# Nanobody substitutions against a homeodomain-like domain from Alteromonadales

Target, a homeodomain-like domain from Alteromonadales: MEKLQTTDSRCLARRENNAQKRIRLLALAHFSEGHNRSEISNILKVSRTSINKWVSDFLERGLVGLEHKTSLVDLPP

Starting nanobody (both chains are numbered sequentially): QVQLVESGGRLVQTGGSLRLSCAASGDGVSNMTLGWFRQAPGKEREFVAAILKNGEDTYYADSVAGRFTISRDNAKNTVALQMNSLKPEDTAIYYCAAWPPRAFSRSDYYWGQGTQVTVSS

A model of the two together, with the target as the first chain:
Amino acid sequence: MEKLQTTDSRCLARRENNAQKRIRLLALAHFSEGHNRSEISNILKVSRTSINKWVSDFLERGLVGLEHKTSLVDLPP
Amino acid sequence: QVQLVESGGRLVQTGGSLRLSCAASGDGVSNMTLGWFRQAPGKEREFVAAILKNGEDTYYADSVAGRFTISRDNAKNTVALQMNSLKPEDTAIYYCAAWPPRAFSRSDYYWGQGTQVTVSS
């Protein structure tokens, strides 16, 4: 369990039941493996614009920031 | 160990252009993603641009897309940021960063000491 959580985003995506969060984690897993934007877009059928945004968010705040932003309990005031 | 040294930061006028450079050294740096972050006074460090090891994929923050261009020279192990159409909001310390594949946290990144860019109105 802990080993899977520290290895890649693909394992986290398999456990994620929120469809929007899961697709973002899959995109990041492909990104971390060296796949380019066009490859990820084709594999996941998501726009290059969405991939750019998700990767930028990851680069800025890491996976913790993405998980924090996608939590319903973490609503803005 | 990886060392990153930025240069080129200076005072420029709004609408101006500036090119930053970062010399990267150390084992494995040619296999790492390189990028730029910036930190304005009183704000958290934010992502600016990244370029993958092959030089094929680039990523830009929305606030700089279309104005900034990242490039790298693997023969010299340098990464550059060409900044055009500068605005006062671009004023910040710009940091060069390097990270290996599968680095999911900023604690895994290597950082330079930063170079100051100031854009006057």

All structures and changes in binding described here were computed, and none was checked by experiment.

## Step 1: Y59D+R106K

With Y59D+R106K, computed binding went down. In CDR2, Y59 had packed against target F31, N52, V55 and L59, while R106 in CDR3 had hydrogen-bonded to the backbone of target E60. The variant had no reliable pose. Aspartate seems poorly suited to that largely hydrophobic patch, though the lysine may have contributed too.

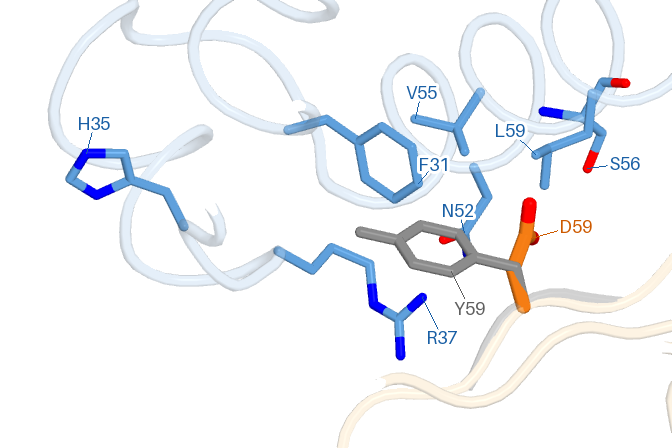
Y59D laid onto the earlier pose near target F31, V55 and L59, with the old side chain gray, the new one orange and target residues blue. Throughout, dashed lines are the polar contacts of just the one model drawn; the text goes by what most predictions agree on, which may be fewer bonds.

## Step 2: F104Y

F104Y ranked higher and became the baseline. This CDR3 ring left target S32 and F58 for Q5 as the pose shifted, and binder R102 gained a backbone hydrogen bond with target S32. However, binder L52, W99 and R106 lost contacts, and binder D62 approached the similarly charged target D57. The contacts do not clearly explain the gain.

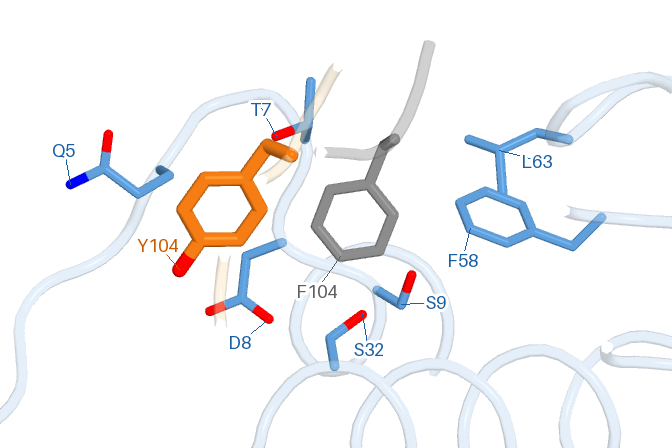
F104Y with target Q5, S32 and F58.

## Step 3: Y59T+P101N

Y59T+P101N brought a large predicted loss, with no dependable pose. Threonine is probably too short to cover the target F31/V55/L59 patch as tyrosine had. P101 in CDR3 had only grazed target S32, E33 and G34, but replacing it could also have altered the loop's shape.

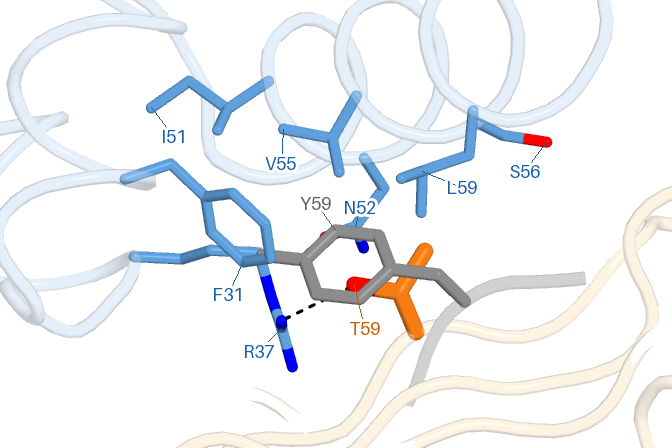
Y59T with target F31, V55 and L59.

## Step 4: P101G+R102H

The modelled interaction got weaker with P101G+R102H. Binder R102 had rested against target E33 and shared a backbone hydrogen bond with S32, whereas the variant could not be placed confidently. Glycine may have loosened CDR3, and histidine lacks arginine's reach and dependable positive charge.

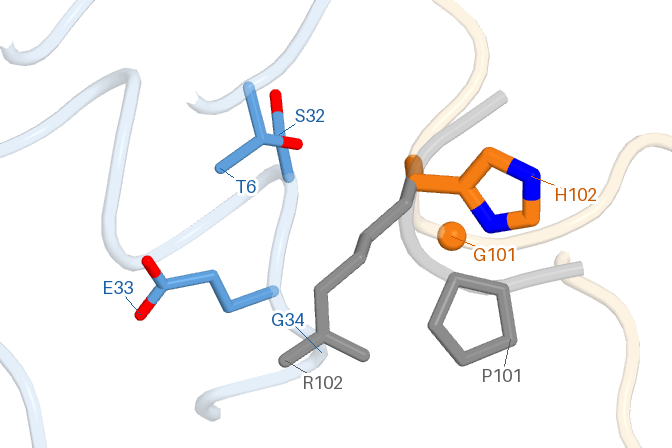
P101G+R102H beside target S32, E33 and G34.

## Step 5: T58H+Y104K

T58H+Y104K was inferior by the score. In CDR2, H58 kept the backbone hydrogen bond to target R37, while K104 traded packing on target Q5 for a backbone bond with L63. The shifted pose restored the binder L52, W99 and R106 contacts lost in step 2 but broke R102's bond to target S32. The contacts leave the cause unclear.

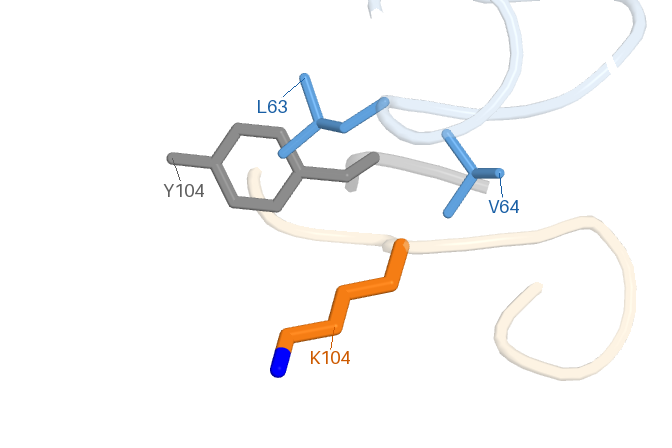
Y104K near target L63 and V64, with the old binder laid onto the new pose.

## Step 6: Y59Q+R102T

Computed binding fell sharply with Y59Q+R102T, and no convincing pose emerged. Glutamine offers no ring for target F31, V55 and L59, and threonine is much shorter than the arginine that had lain against target E33. Either could be responsible, although every nonaromatic replacement of binder Y59 so far had accompanied a loss.

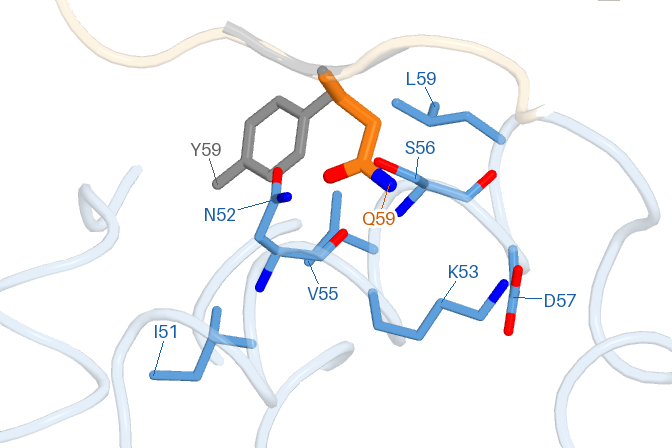
Y59Q laid onto the earlier pose near target N52, V55 and L59.

## Step 7: P101A

P101A alone gave a predicted loss. Proline's light contact with target S32, E33 and G34 shrank to S32 only. In the shifted pose, binder F47, L52 and W99 gained packing on target S56, F31 and L59, respectively. Those additions do not explain a loss, so proline may have been helping to hold this baseline's loop shape.

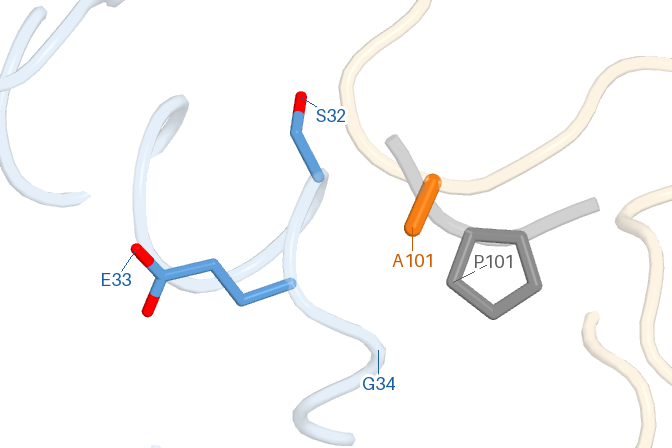
P101A beside target S32, E33 and G34.

## Step 8: D57Y+Y104S

D57Y+Y104S ranked far lower and yielded no trustworthy pose. Binder D57 in CDR2 had packed against target N36 and R37, forming both a salt bridge with R37 and a hydrogen bond to its backbone. Tyrosine cannot supply that negative charge, and serine removed the ring that had met target Q5.

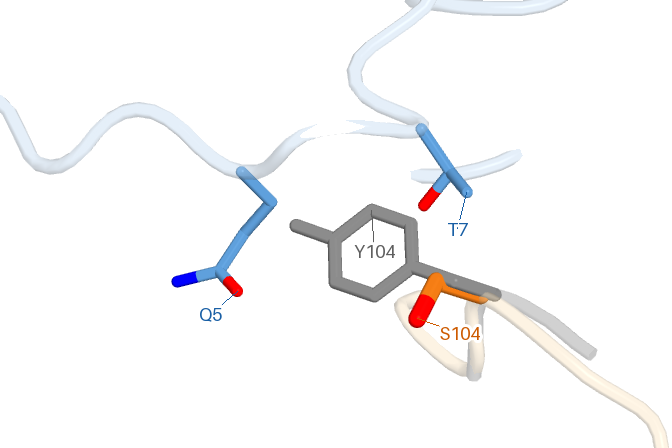
Y104S laid onto the earlier pose near target Q5 and T7.

## Step 9: L52P

L52P weakened the modelled interaction. The CDR2 leucine had packed against target N36, but the proline variant had no reliable placement. Proline restricts the backbone and lacks an amide hydrogen, so it may have distorted the start of this loop.

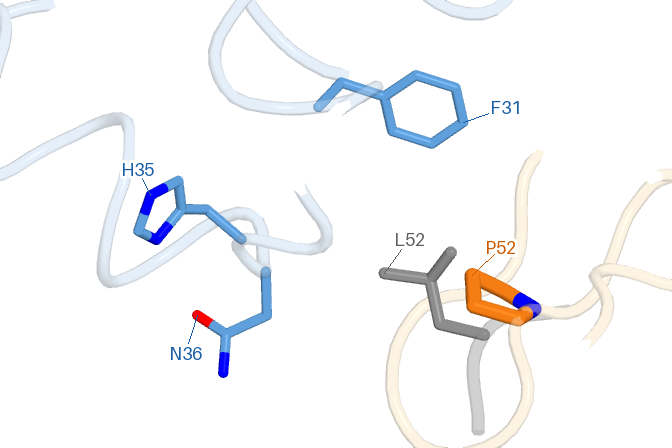
L52P with target F31, H35 and N36.

## Step 10: Y104S

On its own, Y104S lowered computed binding. Serine only brushed target Q5, where tyrosine had packed, and binder Y59 lost contact with target L59. The smaller side chain probably covered too little surface. This loss was milder than in step 8, suggesting that D57Y had added damage there.

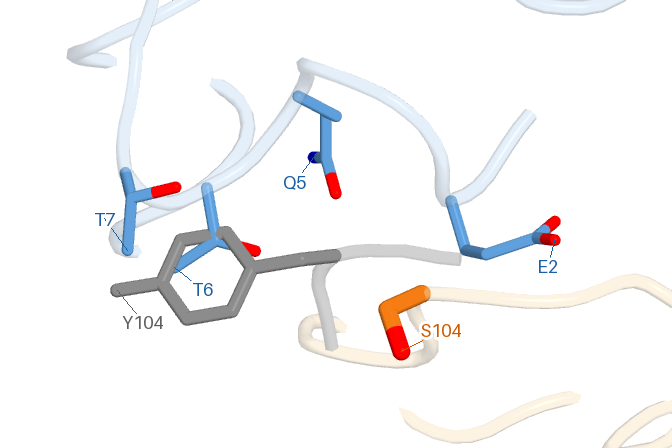
Y104S with target Q5, T6 and T7.

## Step 11: D57Q+P101A

D57Q+P101A was inferior to the baseline by the score. Binder Q57 still packed against target N36 but lost the salt bridge and every other contact with R37, while A101 had no consistent contact. The pose shifted, bringing binder L52 onto target F31 and W99 onto L59. Losing the charge pair plausibly hurt, but P101A had already been unfavorable alone.

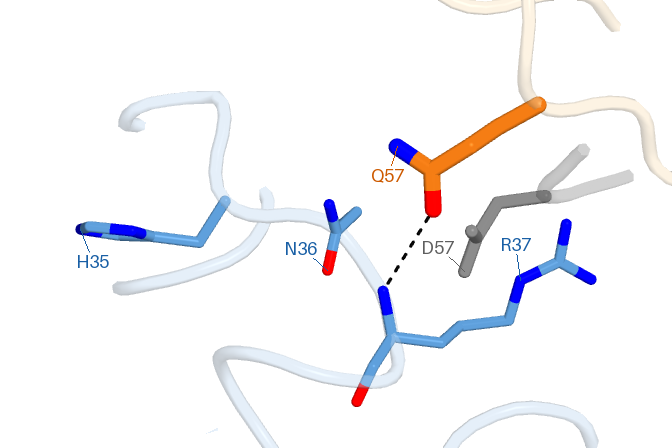
D57Q beside target H35, N36 and R37.

## Step 12: L52N+P101A

L52N+P101A produced a predicted gain and became the baseline. Binder N52 packed against target F31, where leucine had met N36, and A101 lightly touched target S32 and F58. In the new pose, binder A50 packed on target L59, while W99 met F58 and hydrogen-bonded to the L59 backbone. Binder D57 lost its bond to the target R37 backbone.

Since P101A alone had lost ground, the benefit probably came from L52N or from the pairing, perhaps by seating the binder better against the target's F58/L59 helix.

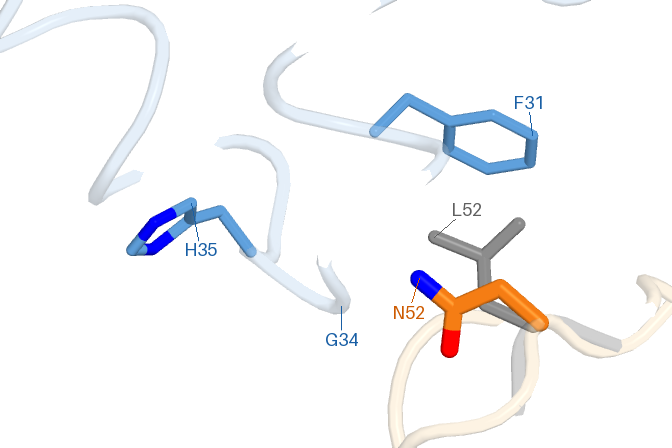
L52N near target F31, G34 and H35, with the old binder laid onto the new pose.

## Step 13: T58V+Y109N

Computed binding dropped with T58V+Y109N. Binder V58 only grazed target R37, losing threonine's backbone hydrogen bond. Y109 in CDR3 had hydrogen-bonded to the backbone of target F58, L59, R61 and G62, whereas asparagine made no lasting contact, probably for lack of reach. Binder A103 and R106 also lost their bonds to target L63 and E60.

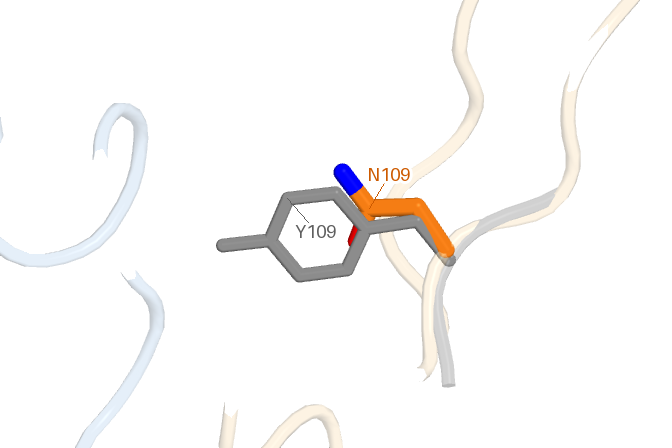
Y109N with the old binder laid onto the new pose and no target residue close enough to be drawn.

## Step 14: A101G+A103L

A101G+A103L made the modelled interaction much weaker, leaving no confident pose. Binder A101 had lightly touched target S32 and F58, and A103 had shared a backbone hydrogen bond with target L63. Leucine might have crowded that close approach, or glycine might have made CDR3 too flexible.

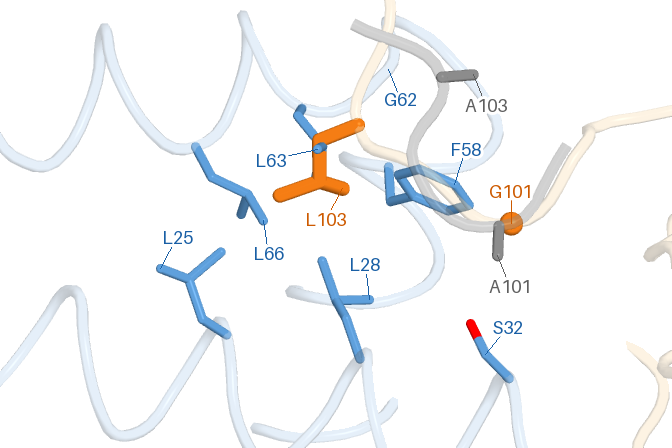
A101G+A103L laid onto the earlier pose near target S32, F58 and L63.

## Step 15: E56D+Y59F

E56D+Y59F was superior by the score and became the baseline. In CDR2, E56 had made no steady contact, whereas the shorter D56 hydrogen-bonded to target N36. Binder F59 kept tyrosine's packing on target F31, R37, V55 and L59, so the hydroxyl appeared dispensable. Binder D57 also regained its bond to the target R37 backbone. The added hydrogen bonds could explain the gain, but neither substitution was tested alone.

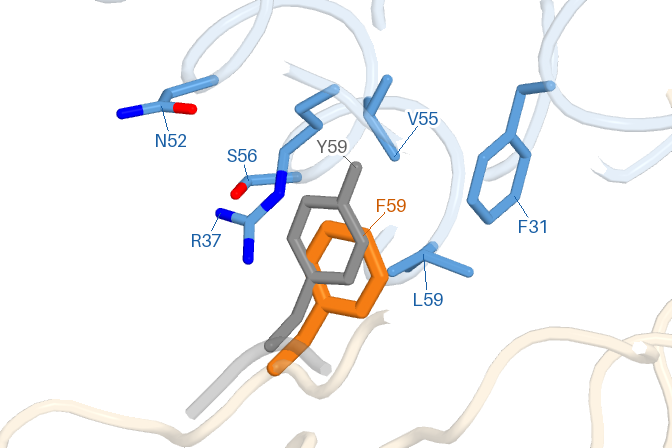
Y59F with target F31, R37, V55 and L59.

## Step 16: T33I+Y104F

A large predicted loss followed T33I+Y104F, and the variant had no dependable pose. T33 in CDR1 had packed against target F31. By now, binder Y104 lay against target V64 and E67, with a hydrogen bond to E67 and backbone bonds to L63 and V64. Removing its hydroxyl may have cost the E67 bond, while the bulkier isoleucine may have crowded target F31.

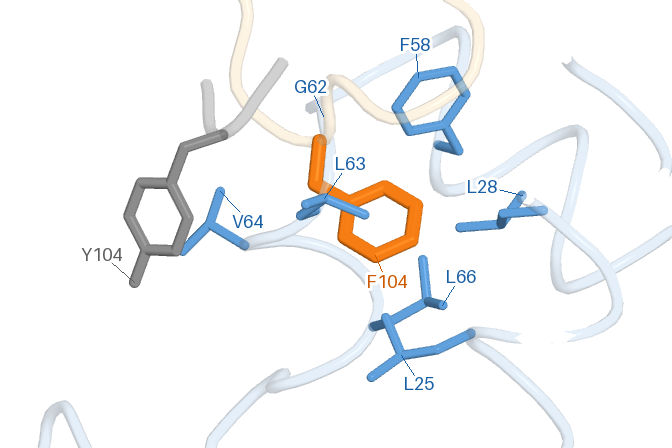
Y104F laid onto the earlier pose near target F58, L63 and V64.

## The final design and what this target wants

The best design came from step 15 and carried L52N+E56D+Y59F+P101A+F104Y. It ranked far higher than the start, with a moderately confident predicted interface.

Final sequence: QVQLVESGGRLVQTGGSLRLSCAASGDGVSNMTLGWFRQAPGKEREFVAAINKNGDDTFYADSVAGRFTISRDNAKNTVALQMNSLKPEDTAIYYCAAWPARAYSRSDYYWGQGTQVTVSS

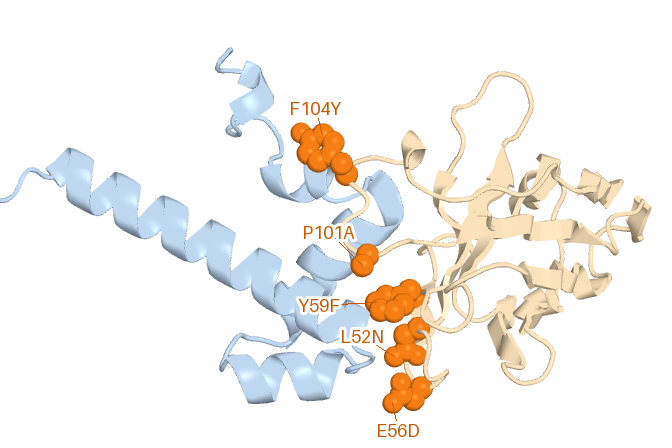
The final complex, with the target pale blue, the binder pale orange and side chains that differ from the start as orange spheres.

The predictions favor an aromatic ring at binder position 59, covering the helical patch of target F31, V55 and L59. Binder T33, F47, A50 and W99 extend the packing across target F31, F58 and L59. Beside that patch, they favor short acidic side chains in CDR2: D56 hydrogen-bonds to target loop residue N36, and D57 pairs with target R37, supported by the backbone of binder T58. Asparagine at binder position 52 was favorable together with A101.

In CDR3, the predictions favor tyrosine at 104 to meet target V64 and E67, a small residue at 103 beside target L63, and W99, R106 and Y109 to hydrogen-bond with the target backbone from F58 to G62.

The clearest things to avoid are proline at binder position 52 and serine at 104, each of which lowered computed binding alone. Nonaromatic residues at 59, loss of the charge at 57, glycine at 101, bulk at 33 or 103 and a short side chain at 109 also look unfavorable, though that evidence comes only from paired substitutions.